# Substitutions in a minibinder against tRNA 2-thiouridine synthesizing protein B

The target is tRNA 2-thiouridine synthesizing protein B from Glaciecola.

Target sequence: MLIVFLGSEYQSIPSILPKVEIDKPHAVIIAQHGVYQLNNILQELDDRHDIVIHALKRDLQAAGLLANFAEHDRVNIIDFEEFVRLSTQHSPCITLQ

Starting binder: MSFEERRRIARERVKREMVEIIRKYHPDASEEDLNDLKYVEDAGEDLGRFGWYIEVRGLLVIAIAYFEDGEIVIEFNVFPQ

Folding the sequences together gives this model.
């Protein structure tokens, strides 16, 4: 399953992602205003190793947050091509405004 | 229908619908604005999914297409810059 989190409205990510085996994890993409909530999301998902967390580099840079997460071991910093790949590889896809 | 034929059909449908999405922001947009539409290779093929993106007129537009019950489904994400 894929969650695209845009950060305009808050919804609980754990409440919509059932636990799965870690060999086929869920993906979360943090984009747009969602980058400002990334620390809170990381805390909320701290015990969910069945979820892989991604954040768009462009949105982190625009927010001045790239350095904050560049070395974080739970955050995969991605470009637009990887965004598209994740969107094709995961189903269903839910966008949280 | 072959993978290549499905991709070709999906791409043409994506282009037509993407113009309409862009026209909501820029009413003078046309298919000429989509000359740089990029296909993302090595993604979703084993799931029968196709992905494109473009940066145009201050927008990033992502399209994901697949066939469900013989009908094409296209999902768009639009990111104003």
């Amino acid at each position: 399953m894929l969650i695209v989190f845009l950060g305009s409205e808050y919804q609980s990510i754990p409440s919509i992602l059932p636990k799965v085996e870690i060999d086929k994890p869920h993906a979360v993409i943090i984009a747009q205003h969602g980058v400002y909530q990334l620390n809170n999301i990381l805390q909320e998902l701290d015990d969910r190793h069945d979820i892989v967390i991604h954040a768009l580099k462009r949105d982190l840079q625009a927010a001045g947050l790239l350095a904050n997460f560049a070395e974080h071991d739970r955050v995969n910093i991605i470009d637009f091509e990887e965004f598209v790949r994740l969107s094709t590889q995961h189903s269903p896809c839910i966008t949280l405004q | 229908m072959s993978f290549e034929e499905r991709r070709r059909i999906a791409r043409e449908r994506v282009k037509r619908e993407m113009v309409e999405i862009i026209r909501k922001y820029h009413p003078d947009a046309s298919e000429e604005d989509l000359n740089d539409l990029k296909y993302v290779e090595d993604a979703g093929e084993d799931l029968g999914r196709f992905g494109w993106y473009i940066e145009v007129r201050g927008l990033l537009v992502i399209a994901i297409a697949y066939f469900e019950d013989g009908e094409i489904v296209i999902e768009f994400n639009v990111f104003p810059q």

All structures and binding outcomes here are computed, not measured.

## 1. W52L

Binder W52, on strand 2, only grazes target V84. Variant W52L is predicted to be a poorer binder than the starting design, which remains the baseline (the best design so far). No reliable pose emerges, so the tryptophan may support the binder's own fold.

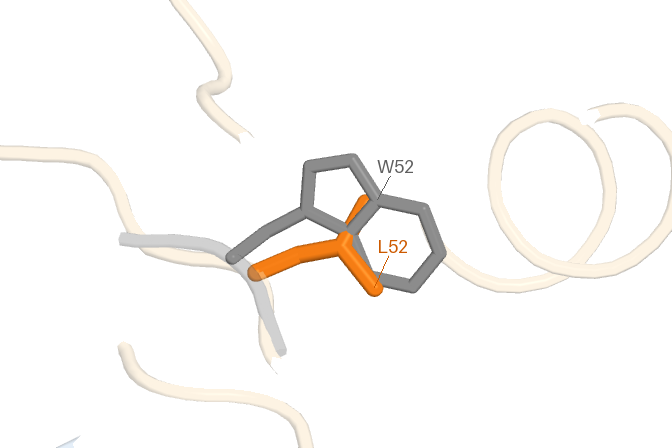
W52L, with the old side chain gray and the new orange; target residues, blue in close-ups, are too distant to appear. These views use one predicted model apiece and draw its polar contacts as dashes; the text goes by what most predictions agree on, which may be fewer bonds.

## 2. A43D

Binder A43, on strand 1, rests against target R85. Relative to the baseline, A43D strengthens the predicted association and is carried forward. D43 has no persistent target contact, but neighboring D42 gains hydrogen bonds to target T88 and Q89, suggesting an indirect benefit.

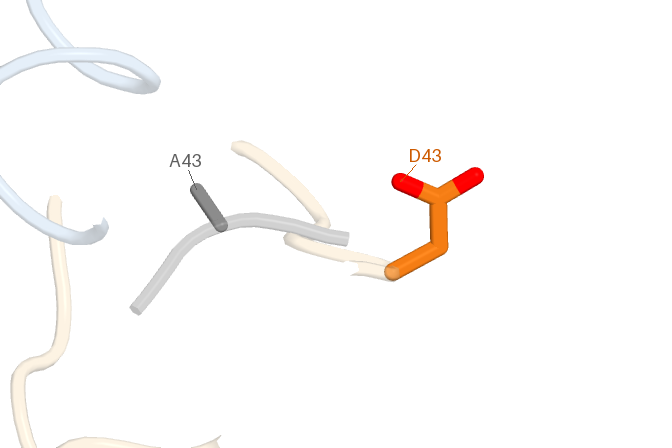
A43D, with the old binder overlaid on the new pose and no target residue in range.

## 3. F79T

Binder F79, on strand 4, sits against target A31, Q32, L56 and F83. Replacing it with threonine is predicted to worsen binding greatly. T79 reaches only target Q32, and hydrogen bonds to target R85, S87 and T88 disappear elsewhere. A small polar side chain probably cannot cover this largely hydrophobic patch.

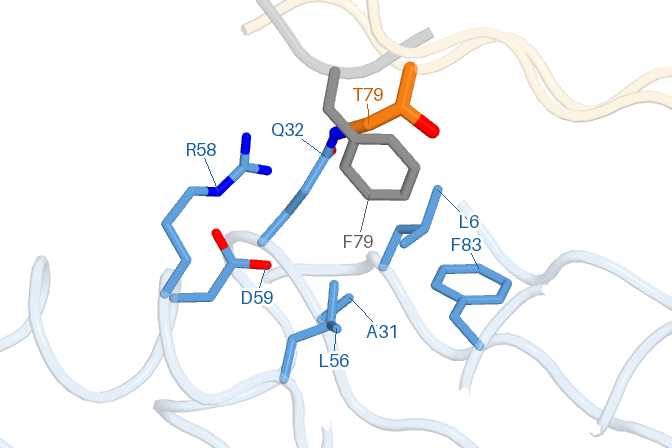
F79T with target residues including A31, Q32, L56 and F83.

## 4. G51S

Binder G51, on strand 2, lightly brushes target V84 and T88. Given G51S, the variant is expected to fall far short of the baseline. S51 grazes only T88, the pose shifts, and binder V40 loses target E81 and R85. Even a small side chain may crowd the target helix here.

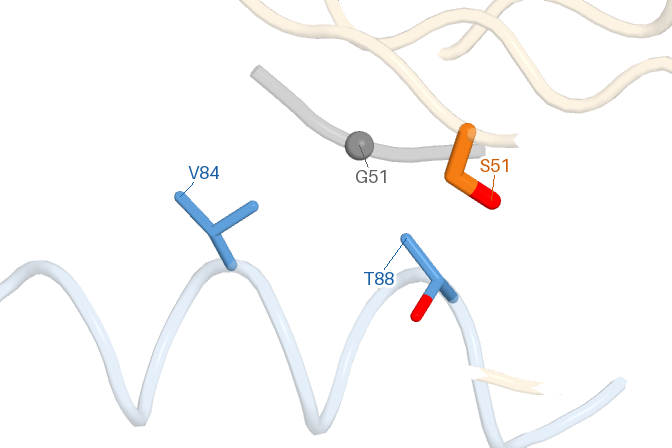
G51S with target V84 and T88.

## 5. V40I/G51V

Binder V40, on strand 1, contacts target E81, V84 and R85, while binder G51 skims target V84 and T88. In the V40I/G51V variant, the modelled hold on the target is much weaker. I40 keeps the same partners and V51 meets T88, but the pose moves and binder D42 loses its hydrogen bonds. The result with G51S alone points to crowding at position 51.

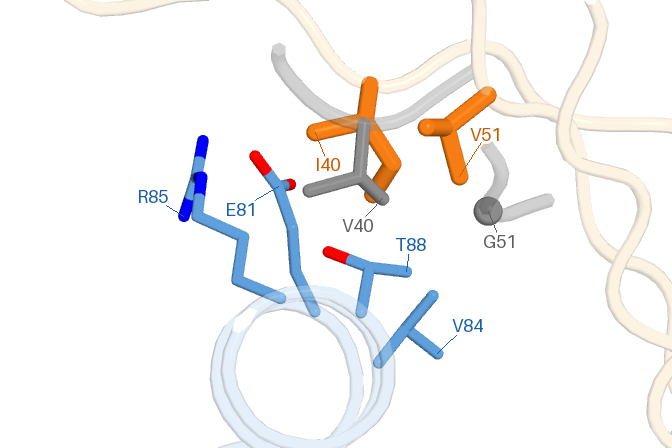
V40I/G51V with target E81, V84, R85 and T88.

## 6. V40L/E41R/Y53F

Binder V40 and Y53 (strand 2) both touch target E81 and V84. Target R85 contacts V40 and hydrogen-bonds to the backbone of binder E41. When V40L/E41R/Y53F is applied, predicted binding weakens sharply. L40 and F53 retain E81 and V84, but neither L40 nor R41 holds R85. Repulsion between the arginines may contribute, although no substitution is isolated.

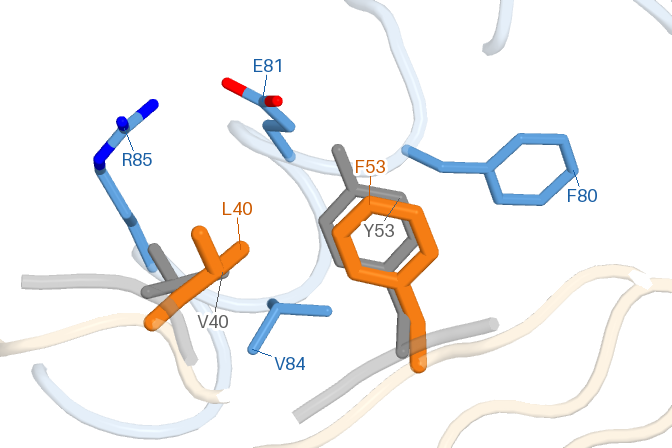
V40L and Y53F with target F80, E81, V84 and R85.

## 7. I62T/I64L

On strand 3, binder I62 lies against target F83 and V84, and binder I64 against target S87. Variant I62T/I64L is modelled as a compromised binder. T62 keeps its partners, L64 adds target T88, and binder R49 gains a hydrogen bond to target S91. These contacts do not explain the decline, though threonine may suit its nonpolar neighbors poorly.

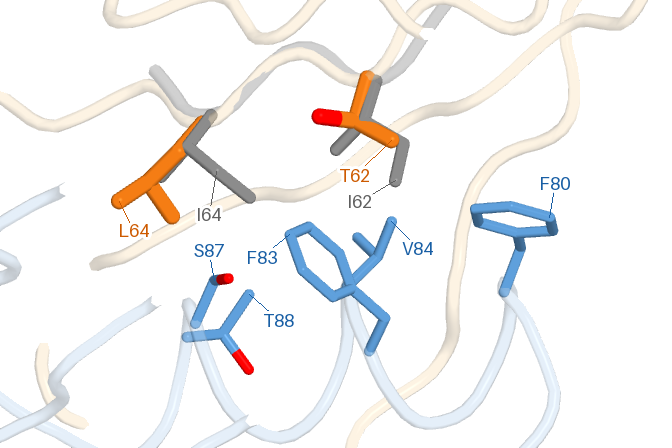
I62T/I64L with target F80, F83, V84, S87 and T88.

## 8. V40W/I62W/P80E

Binder V40 contacts target E81, V84 and R85, and binder I62 contacts target F83 and V84. Binder P80, in a loop, grazes target R58. Relative to the baseline, V40W/I62W/P80E greatly weakens the predicted association. The binder cannot be placed reliably, perhaps because two tryptophans are too bulky to lie against the helix.

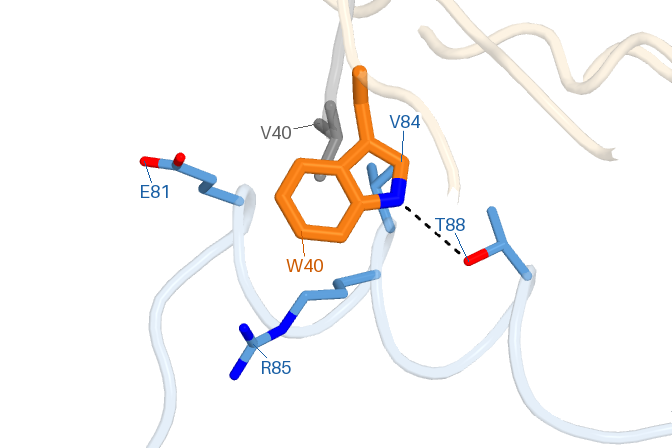
V40W with target E81, V84, R85 and T88.

## 9. L60F

Binder L60, on strand 3, leans on target F80. Consider L60F, which is predicted to improve binding and joins A43D in the baseline. F60 keeps F80 and adds target R58, while binder I62 also reaches F80. The broader ring plausibly extends the packing, which need not mean that an aromatic residue is required.

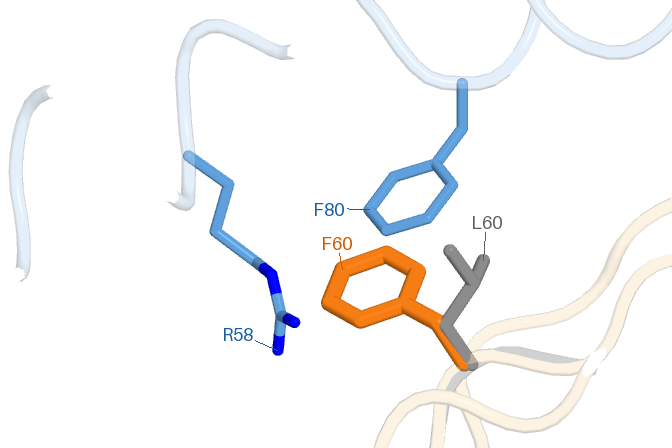
L60F with target R58 and F80.

## 10. F79I

Binder F79 now contacts target Q32, L56, F80 and F83. Given F79I, the variant is expected to bind less well than the baseline. I79 retains only Q32 and F83, and binder L47 loses target H90. Hydrophobicity alone seems insufficient without the reach of the ring.

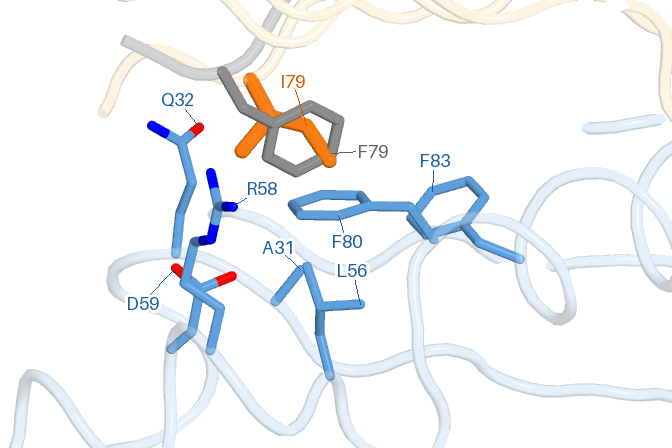
F79I with target residues including Q32, L56, F80 and F83.

## 11. I64L

Binder I64 touches target V84 and S87 in this baseline. In the I64L variant, the predicted hold on the target is weaker. L64 keeps S87 but trades V84 for target T88. Since both side chains are similar in size and hydrophobicity, leucine's different branching is the likely cause.

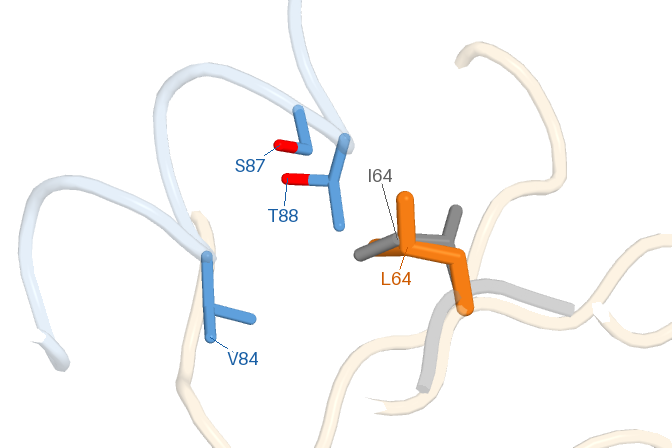
I64L with target V84, S87 and T88.

## 12. G51T

Binder G51 still makes only marginal contact with target V84 and T88. When G51T is applied, binding is expected to weaken severely. No dependable pose is found. Together with the serine and valine variants, this suggests that the helix leaves no room for a side chain here.

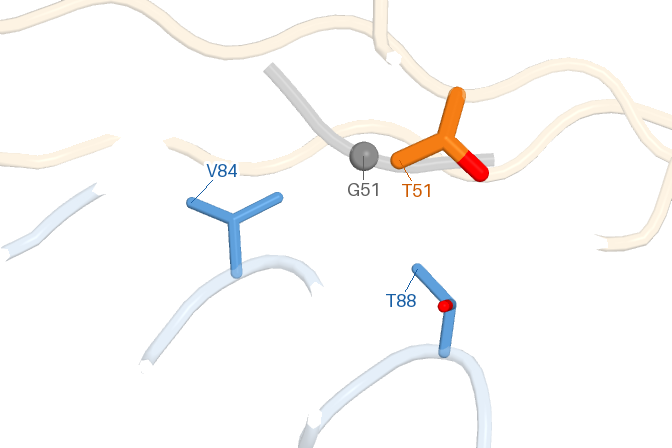
G51T with target V84 and T88.

## 13. I74V

Binder I74, on strand 4, has no lasting target contact. Variant I74V is predicted to bind about as well as the baseline and is not retained. V74 also stays off the interface, which probably explains the tolerance. A new hydrogen bond from binder R49 to the target H90 backbone brings no evident advantage.

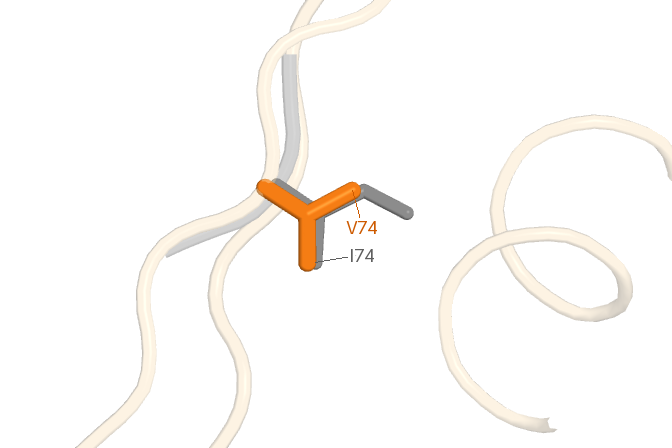
I74V, with no target residue near enough to show.

## 14. V40K/R49K/F60L

Binder V40 contacts target E81, V84 and R85, and binder F60 contacts target R58 and F80. Binder R49, on strand 2, lies against target T88 and hydrogen-bonds to the target S87 backbone. Relative to the baseline, V40K/R49K/F60L greatly weakens the computed association. K40 keeps only E81 and L60 only F80, while K49 moves its hydrogen bond to the target H90 backbone. Binder D42 also loses its bond to T88. Reverting position 60 probably contributes, but the individual effects are unresolved.

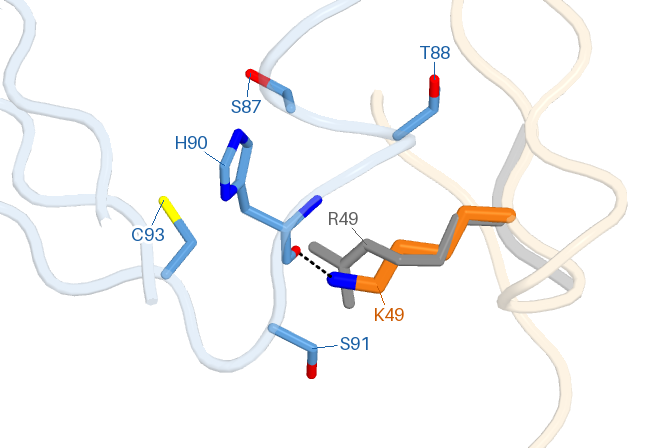
R49K with target S87, T88, H90, S91 and C93.

## 15. F60I/F79V

Binder F60 touches target R58 and F80, and binder F79 spans target Q32, L56, F80 and F83. Consider F60I/F79V, which makes predicted binding far worse. I60 retains only F80, and V79 merely skims R58. Replacing both rings with smaller side chains likely leaves this patch underpacked.

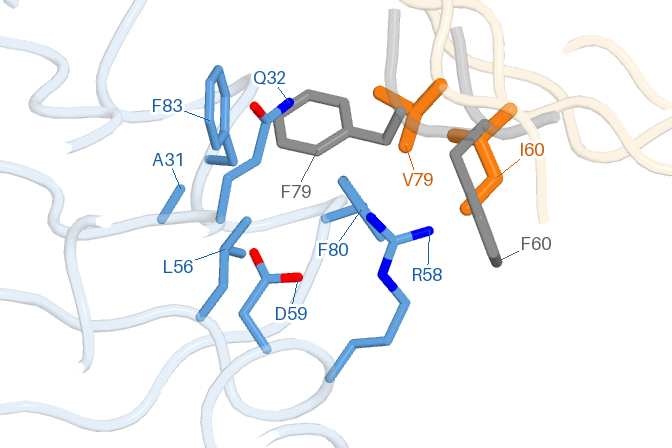
F60I/F79V with target residues including Q32, L56, R58, F80 and F83.

## 16. F79V

Here binder F79, against target Q32, L56, F80 and F83, changes alone. Given F79V, binding is expected to fall far below the baseline. V79 keeps only Q32, and contacts with target E81, S87 and H90 are lost elsewhere. New hydrogen bonds from binder N77 to target T95 and from the binder P80 backbone to Q32 apparently cannot replace the ring's packing.

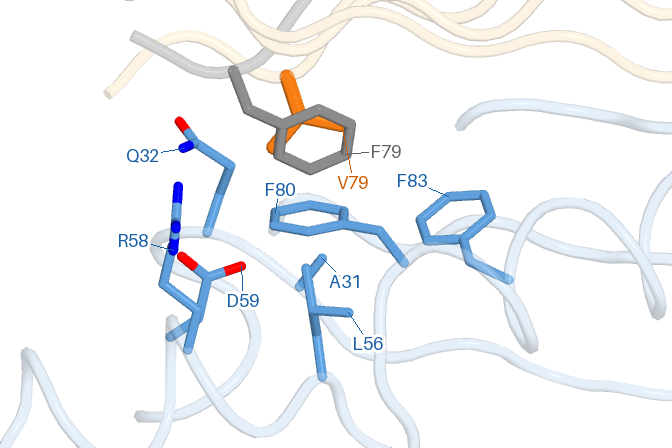
F79V with target residues including Q32, L56, F80 and F83.

## 17. I22V/F60D

Binder I22, in helix 1, makes no sustained target contact, whereas binder F60 meets target R58 and F80. In the I22V/F60D variant, the predicted hold is stronger, and both substitutions enter the baseline. V22 stays off the interface, D60 touches only F80, and binder Y53 moves from target E81 and V84 to F80. The contacts do not clearly explain the gain. Aspartate might complement the charge of R58, but no salt bridge appears, and I22V may contribute.

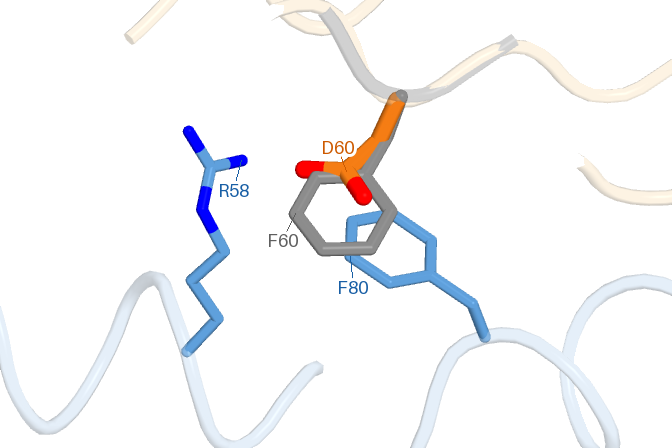
F60D with target R58 and F80.

## 18. V40L/D42T/I64N

Binder V40 contacts target E81, V84 and R85, and binder I64 contacts target V84 and S87. Binder D42, on strand 1, touches target R85 and Q89 and hydrogen-bonds to target T88 and Q89. When V40L/D42T/I64N is applied, binding is expected to strengthen, and all three substitutions are kept.

L40 retains only E81, T42 settles against V84, and N64 hydrogen-bonds to S87. Binder Y53 regains V84 and binder R49 bonds to the target H90 backbone, while binder E41 loses its bond to R85. A polar partner for S87 and repacking around V84 may outweigh the losses, though no single substitution can be credited.

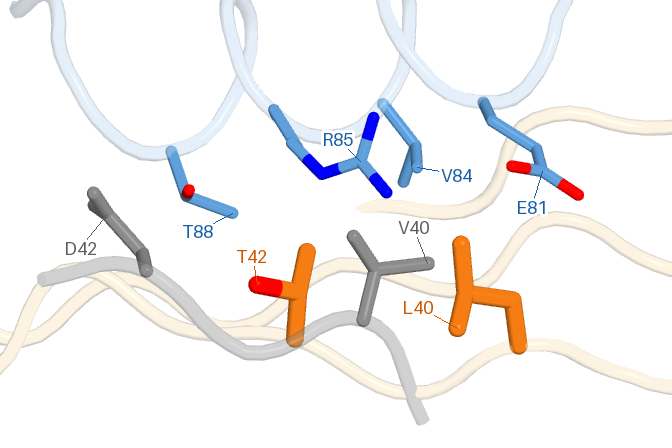
V40L and D42T with target E81, V84, R85 and T88, the old binder overlaid on the new pose.

## Final design and target preferences

The best design carries I22V/V40L/D42T/A43D/L60D/I64N. It is predicted to bind far better than the starting design, with a confidently modelled interface.

Final binder: MSFEERRRIARERVKREMVEIVRKYHPDASEEDLNDLKYLETDGEDLGRFGWYIEVRGLDVIANAYFEDGEIVIEFNVFPQ

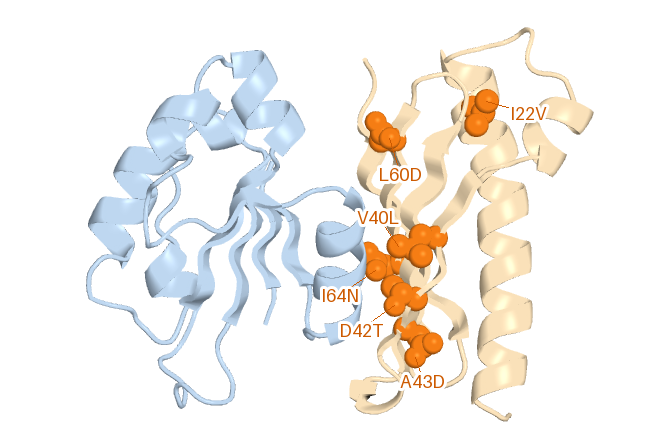
The final complex, with the target pale blue, the binder pale orange and side chains that differ from the start as orange spheres.

The predictions favor a sheet lying close against the target helix from F80 to Q89. The clearest preferences are phenylalanine at binder position 79, covering the patch around target Q32, L56 and F83, and glycine at 51, facing target V84 and T88. In the final model, binder Y53 and I62 supply nonpolar packing on target F80 and V84. Binder L47 rests on target Q89 and H90, and binder R49 hydrogen-bonds to the nearby target backbone.

Around this core, the predictions favor aspartate at binder position 43. They also favor D60, T42 and N64, although only as tested in combinations. Leucine at 40 appears in both a gain and a loss, so its own effect is unknown. They disfavor smaller residues at 79, added side chains at 51, leucine at 52 or 64, and the bulky V40W/I62W/P80E combination.